User: The target is a PaaI family thioesterase from Alphaproteobacteria: MTPVDTQAALTDHFAPWVLELNLSVVSIDGSHTSTRMPLVPRLMRFGGIVSGQALTAQADTTMILALAGYVGDFVPAATVTLDTQFLRPGTGSAILCRARIIRAGKSLVFARAELSAEDTGKIVATATATLALP

The starting nanobody, numbered sequentially along its chain, is: QVQLVESGGGLVQAGGSLRLSCAASGSTSSITRMGWYRQAPGKERELVAAIYRKLGIEYYADSVKGRFTISRDNAKNTVYLQMNSLKPEDTAVYYCAAKRRFRKGPYWGQGTQVTVSS

Backbone model:
């Protein structure tokens, strides 16, 4: 399902603390990329709700992987903007993040992501990003 | 596999220009990026410029921005490096490289010498 090379790109191109999210690539094709973030105690806030920082990190990472899927290769893009809206508490087994490229030009790439609770399918957050190409 | 054949190197005076070419053959449909690296004596090989198959994304090392231009013809099997305003510091062996979709390590050419005299 997910290319082994795409999972390796997580290891090769992201900071060590991002890897502590334990993201797995659920799917990657030319239009969409999905990741799964298991919810473990270190990601949770007081009250058993996943931290907004973890959700934002998953979304940012997944949109960068969506660009890699769109191009077919990792691109060292810089995040210029990242906007995340938190809609519902994140609880349960895992968060699924589905990202896609909205538009890609020579200089700028626009992406979005939706984050949902795996167990219920309800959207817990949305994100958008502008990425600068090198 | 992929075979890369470089040409265009040589000796040139500072301020001059050279154009390098790299023709790719073999299993080229999976190539996502082609580019040029260089290695001066006693130094590590460094990326100079690259061009991605999709979107036409171009990358340049800071040391060559504004002086070097990478390009690809429509056949997408040949890339060029136009090197203008050459400096003695640009003296190196220049290697063509081709990266395949989500594969480790690029394929390398044999290298072509560029020598810039003062």
């Amino acid at each position: 399902m997910t290319p082994v090379d795409t999972q390796a790109a997580l290891t090769d191109h992201f900071a060590p603390w991002v890897l502590e999210l334990n993201l797995s690539v659920v799917s990657i094709d030319g239009s969409h990329t999905s990741t799964r973030m298991p919810l473990v105690p270190r990601l949770m806030r007081f009250g058993g709700i996943v931290s907004g920082q973890a959700l934002t990190a998953q979304a940012d990472t997944t949109m960068i992987l969506a660009l890699a899927g769109y191009v077919g290769d990792f691109v060292p893009a810089a995040t210029v903007t990242l906007d995340t809206q938190f809609l519902r508490p994140g609880t349960g087994s895992a968060i699924l993040c589905r990202a896609r490229i909205i538009r890609a030009g020579k200089s700028l790439v626009f992406a979005r992501a939706e984050l949902s609770a795996e167990d219920t399918g309800k959207i817990v957050a949305t994100a958008t990003a502008t990425l600068a190409l090198p | 596999q992929v075979q890369l054949v470089e040409s265009g190197g040589g000796l040139v005076q500072a301020g001059g220009s050279l154009r390098l070419s790299c023709a790719a053959s073999g299993s080229t449909s999976s190539i996502t990026r082609m580019g040029w690296y260089r290695q001066a004596p006693g130094k590590e090989r460094e990326l100079v410029a690259a061009i991605y198959r999709k979107l036409g994304i171009e990358y340049y090392a800071d040391s060559v921005k504004g002086r070097f231009t990478i390009s690809r013809d429509n056949a997408k099997n040949t890339v060029y490096l136009q090197m203008n305003s050459l400096k003695p510091e640009d003296t190196a062996v220049y290697y063509c490289a081709a990266k395949r979709r989500f594969r480790k390590g690029p394929y390398w050419g044999q290298g072509t010498q560029v020598t810039v005299s003062s």

Model: Every structure and binding outcome here comes from computation, not from experiment.

User: What impact do L55Y, I57L, E58D and F102W have on the nanobody's predicted binding strength?

Model: It falls sharply, so the starting design remains the parent, the best so far. There, CDR2's L55 rests against target Y70 and A104, I57 meets target V75, L133 and P134, and E58 only grazes P134. CDR3's F102 lies against target D5, A68, G72 and D73. The mutant has no reliable pose. Bulkier rings may fit poorly, but no single swap can be blamed.

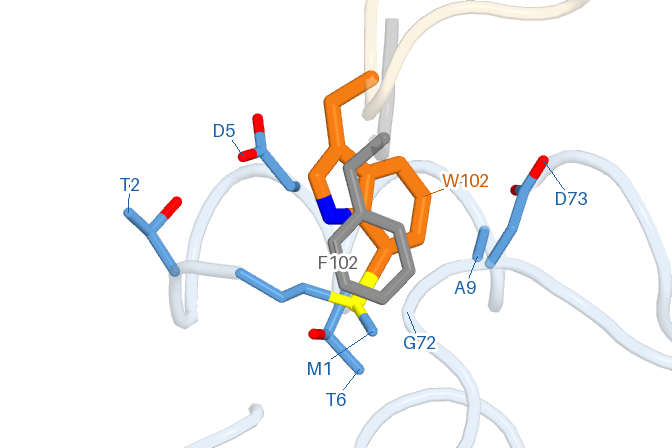
F102W near target D5, G72 and D73, with the old side chain gray, the new one orange and target residues blue. Throughout, dashed lines are the polar contacts of just the one model drawn; only those that persist from model to model count as bonds in the text.

User: Would Y52K, K54M, F102K and R103H make a stronger or weaker binder?

Model: Much weaker, by prediction. The parent's Y52 and K54 hydrogen-bond to the backbone of target F74 and Y70, respectively, while R103 brushes target D5. The mutant cannot be placed with confidence. Methionine cannot donate lysine's hydrogen bond, and lysines probably replace the aromatic packing of Y52 and F102 poorly.

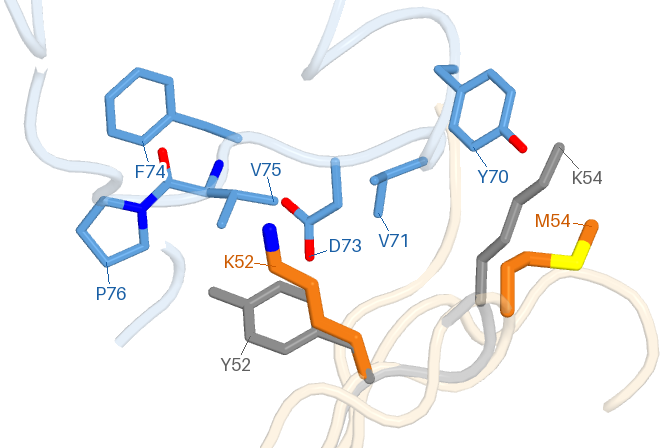
K54M and Y52K, overlaid on the parent's pose, near target Y70, D73 and F74.

User: Would a mutant with Y52H, L55V, R103S and K104D bind less well than the parent?

Model: Yes, it is predicted to bind less well, and its pose is uncertain. Smaller side chains at binder 52 and 55 might loosen the packing around target V75 and Y70. R103 and K104 make little direct contact, though replacing them also makes CDR3 less positive.

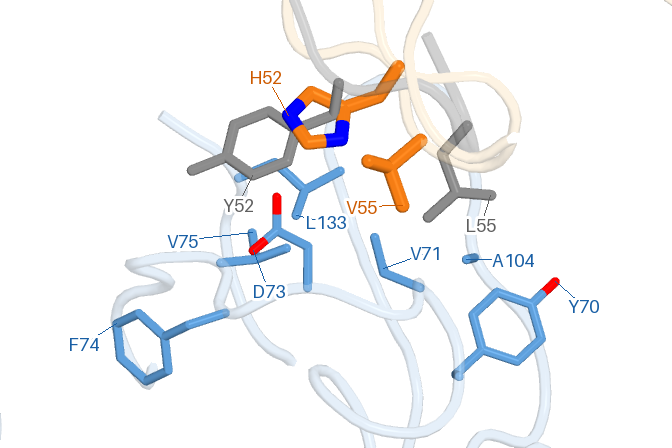
L55V and Y52H beside target Y70, D73, V75 and A104.

User: What is the expected affinity change for K99H with F102Y?

Model: None to speak of is predicted, so the parent stays. K99's salt bridge to target D73 dwindles to a glancing histidine contact, and Y102 packs against target M1 and T2 instead of the patch around G72. That salt bridge seems dispensable, unless the new packing compensates for it.

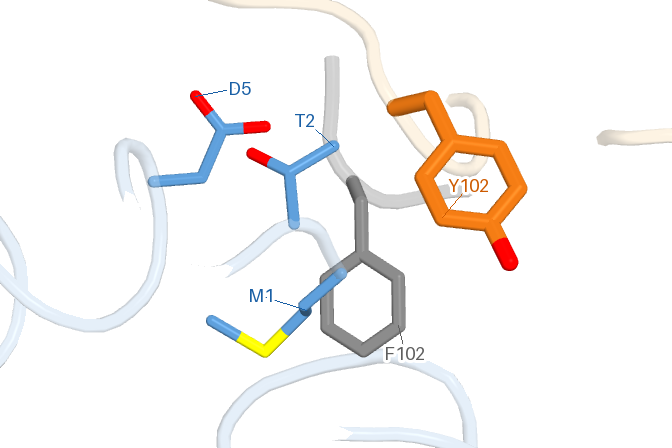
F102Y near target M1, T2 and D5, with the parent overlaid on the mutant's pose.

User: How do T32S, K54R and G56F affect binding strength?

Model: Predicted binding strength increases, and this mutant becomes the parent. R54 keeps the hydrogen bond to target Y70's backbone and adds one to G30's, as arginine's branched tip allows. F56 lies against target G105 and K106, where glycine made no lasting contact. S32 still touches target G72 but loses threonine's hydrogen bond to D73. Binder Y52 and L55 both gain target V71, while Y52 lets go of D73 and F74, and L55 trades Y70 for V75. The wider reach of CDR2 plausibly outweighs the losses, though no swap is tested alone.

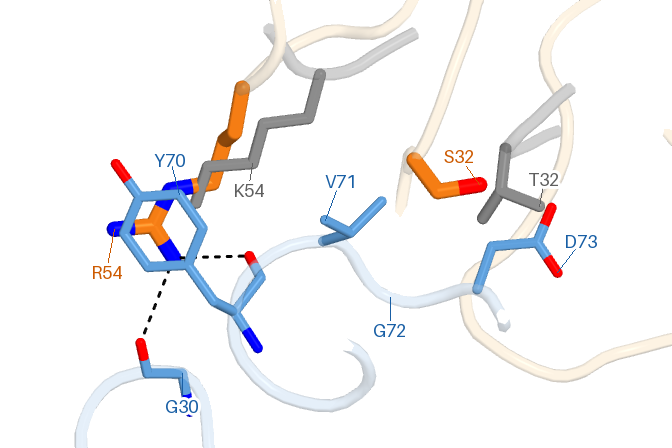
K54R and T32S with target G30, Y70, G72 and D73.

User: With L55I and K99N, is the binder stronger or weaker?

Model: Much stronger in the predictions, and both swaps carry forward. I55 keeps leucine's contacts with target V71 and L133 but leaves V75, which binder I57 picks up. K99 only grazes target D73 in the parent, and N99 has no stable contact. Meanwhile, binder Y52 now packs against D73 and hydrogen-bonds to it, so the gain may come from neighbors settling into better positions.

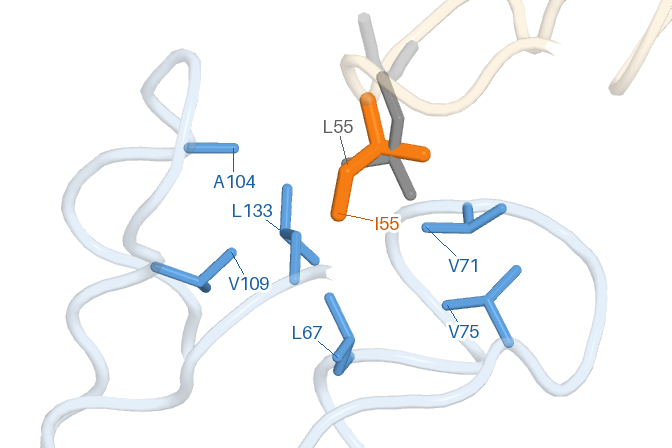
L55I among target V71, V75 and L133.

User: Would Y52H with F56L bind less well than this parent?

Model: Yes, far less well, as modelled. H52 still meets target V71 and D73 but loses V75 and the hydrogen bond to D73. L56 retains target K106 but not G105. Binder I55 gains target V75, which apparently cannot make up for the reach and flat surface of the larger rings.

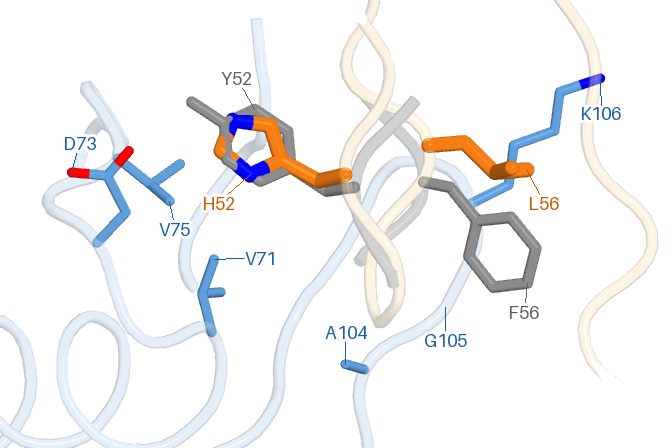
Y52H and F56L near target D73, V75, G105 and K106.

User: What affinity change is expected from I55V, R103S and K104N?

Model: Essentially none is predicted, and the parent is kept. V55 preserves the contacts with target V71 and L133 and adds Y70, suggesting that a smaller branched side chain also suits this hydrophobic patch. Binder positions 103 and 104 have no persistent contact before or after.

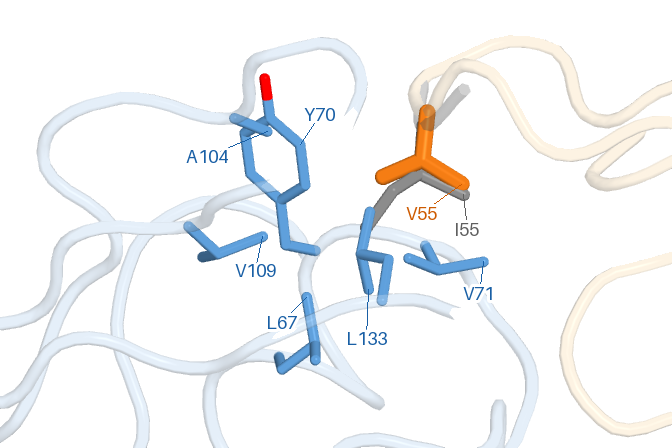
I55V among target Y70, V71 and L133.

User: What do F56I and F102H do to binding strength?

Model: Computed binding strength drops steeply, and no dependable pose emerges. In the parent, F56 covers target G105 and K106, while F102 nestles among target M1, A68, G69, G72, D73 and F74, with a backbone-to-backbone hydrogen bond to G72. Isoleucine lacks a flat face and histidine is more polar, so either swap could spoil the packing.

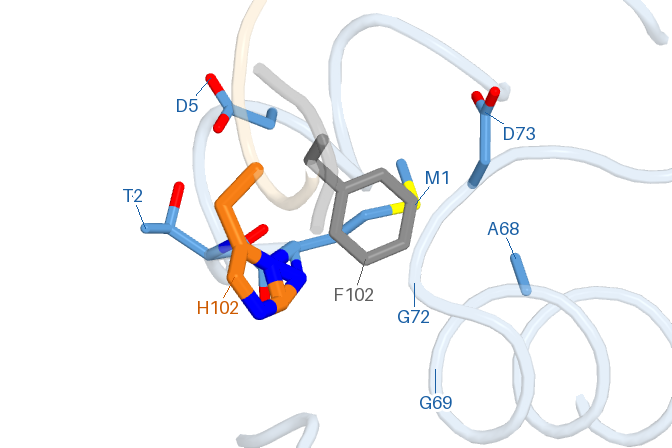
F102H near target M1, A68, G69 and G72.

User: Would you call a mutant with R33H, I55F, F56S and F102H stronger or weaker?

Model: Far weaker, by prediction, with no trustworthy placement. The parent's R33 forms a salt bridge with target D73, which a shorter, mostly neutral histidine is unlikely to keep. F55 may crowd target V71 and L133, and the phenylalanines at binder 56 and 102 are again both gone.

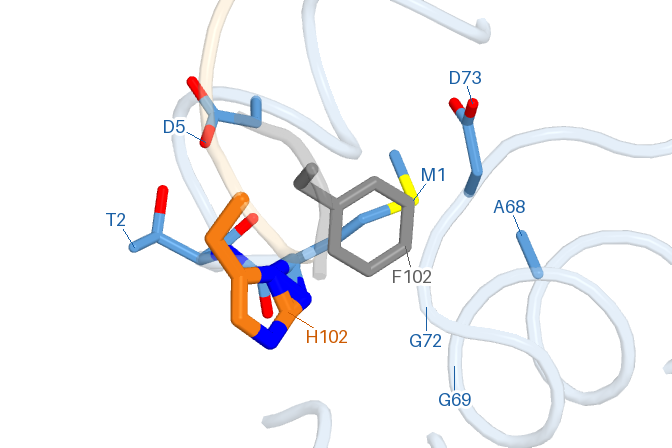
F102H beside target A68, G72 and D73.

User: Would R54W with F56Q bind less well than the parent?

Model: Yes, predicted binding is much poorer, and the pose is unresolved. Tryptophan probably cannot bridge the backbones of target G30 and Y70 as arginine does, and glutamine offers no ring to lay against target G105 and K106.

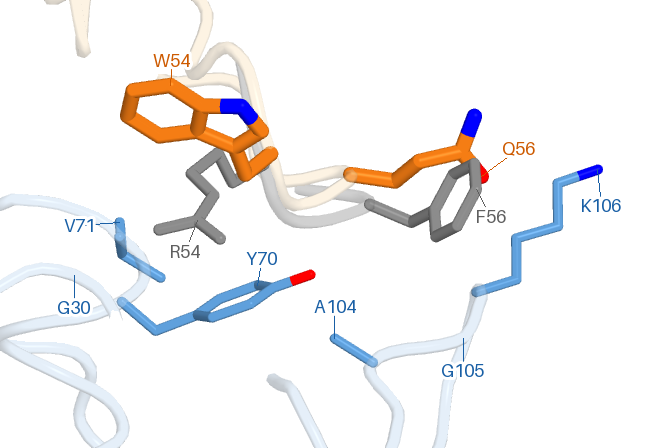
R54W and F56Q near target G30, Y70, G105 and K106.

User: How is affinity expected to change with R33D, R54K, I55H and F102D?

Model: A large decrease is predicted. Without a credible pose the reason is an inference, but R33 and F102 both contact target D73, and aspartates there could repel it. H55 also brings polarity to the position facing target V71 and L133, while K54 has fewer hydrogen-bond donors than arginine.

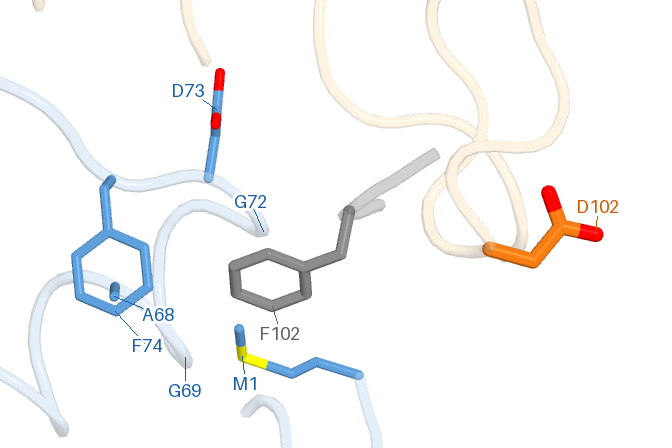
F102D, overlaid on the parent's pose, near target G72, D73 and F74.

User: What is the impact of R54H, F56L and Y59V?

Model: Modelled binding strength decreases greatly, and the mutant's position is uncertain. Y59 only skims target P76, so the likelier causes are losing R54's reach to the target backbone and F56's ring against target G105 and K106.

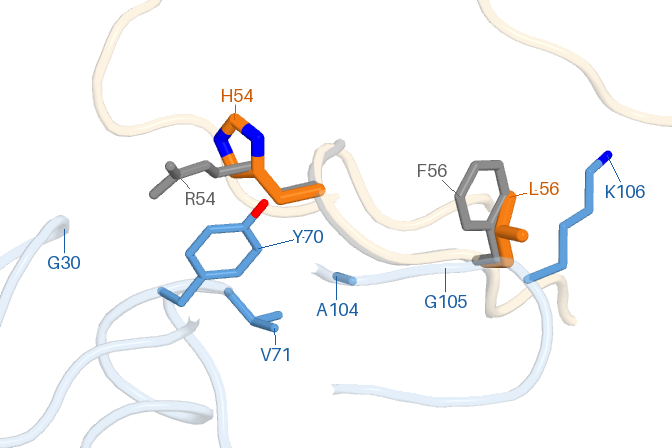
F56L and R54H, overlaid on the parent's pose, near target G30, Y70 and K106.

User: Do I55V, E58T, R103S and G105T give a stronger or weaker binder?

Model: Stronger, according to the prediction, and this becomes the parent. V55 again adds target Y70 to V71 and L133, and binder I57 gains target L133. Binder positions 58, 103 and 105 make no sustained contact before or after. Since I55V and R103S bring no gain alongside K104N, the threonines may act indirectly, but the contacts do not settle it.

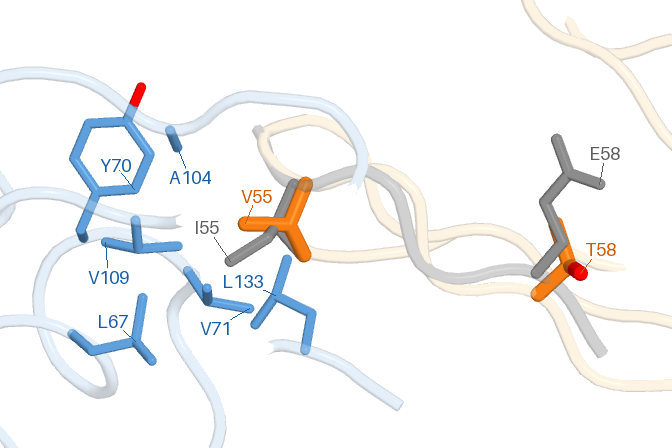
I55V and E58T with target Y70, V71 and L133.

User: Would Y52P, R54K, F56D and I57L leave it binding less well than the parent?

Model: Yes, it is expected to bind far less well. P52 merely brushes target V71, losing tyrosine's hold on D73 and V75. K54 touches target Y70 without arginine's hydrogen bonds, D56 loses target G105 and K106, and L57 shifts from target V75 and L133 to P134. The damage appears spread across CDR2.

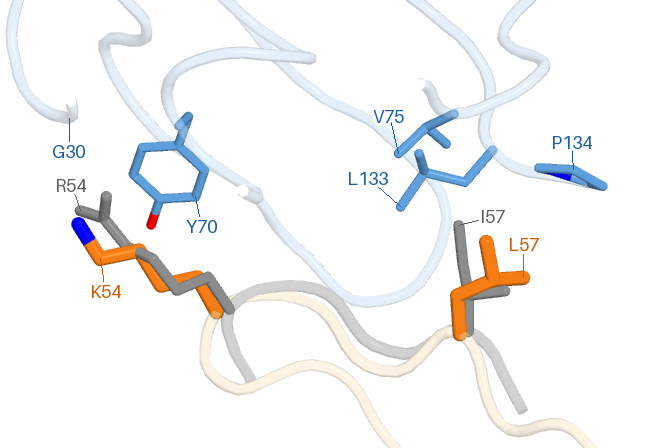
R54K and I57L near target G30, Y70, L133 and P134.

User: What is the expected affinity change for R54Y, I57A, R101S and F102L?

Model: A steep predicted decrease, with no convincing pose, so the parent stands. R54 hydrogen-bonds to the target backbone at G30 and Y70, and R101 does so at G69 while resting on G72. Their replacements may lose those bonds. A57 offers less surface to target V75 and L133, and L102 lacks the ring that covers the patch around target G72.

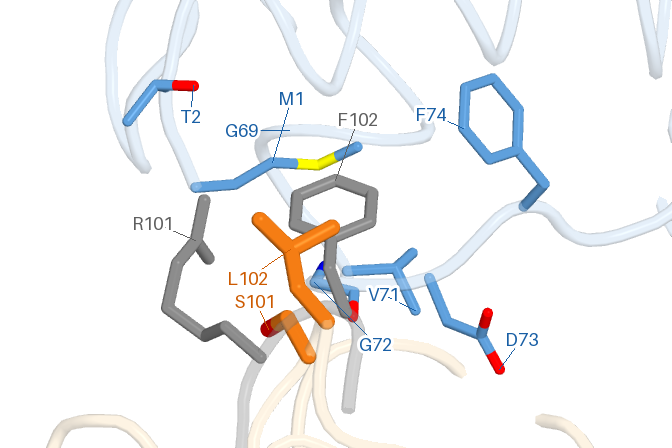
F102L and R101S, overlaid on the parent's pose, near target G69, G72 and F74.

User: Which design is best overall, and what does this target want?

Model: The best carries T32S, K54R, L55V, G56F, E58T, K99N, R103S and G105T. It has a confidently modelled interface and is predicted to bind far better than the start.

Its sequence is: QVQLVESGGGLVQAGGSLRLSCAASGSTSSISRMGWYRQAPGKERELVAAIYRRVFITYYADSVKGRFTISRDNAKNTVYLQMNSLKPEDTAVYYCAANRRFSKTPYWGQGTQVTVSS

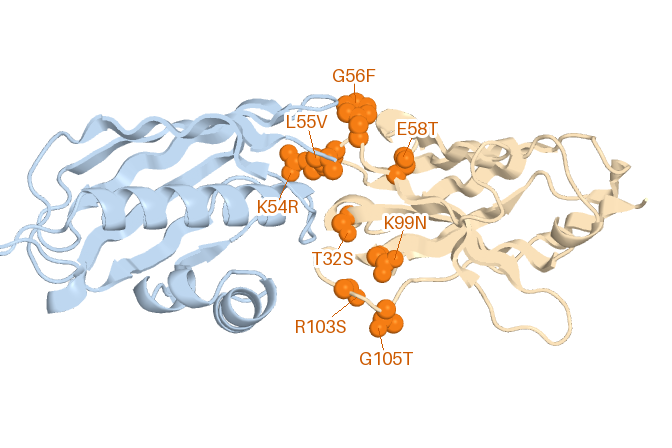
The whole final complex, with the target pale blue, the binder pale orange and side chains that differ from the start as orange spheres.

The predictions favor a binder that grips target A68 through V75, with CDR2 doing much of the work. That means tyrosine at binder 52 to pack and hydrogen-bond with target D73, arginine at 54 for the backbone of target G30 and Y70, and phenylalanine at 56 against target G105 and K106. Valine or isoleucine at binder 55 and isoleucine at 57 cover the hydrophobic patch of target V71, V75 and L133.

Outside CDR2, they favor keeping R33 paired with target D73, R101 on the backbone of target G69, and phenylalanine at binder 102, where tyrosine is tolerated in an early mutant. Binder 99, 103 and 104 appear not to need their positive charge.

They disfavor acidic side chains facing target D73, bulky rings at binder 55, and smaller or charged replacements for the rings at 52, 56 and 102. Because every mutant combines swaps, these preferences for individual positions remain inferences.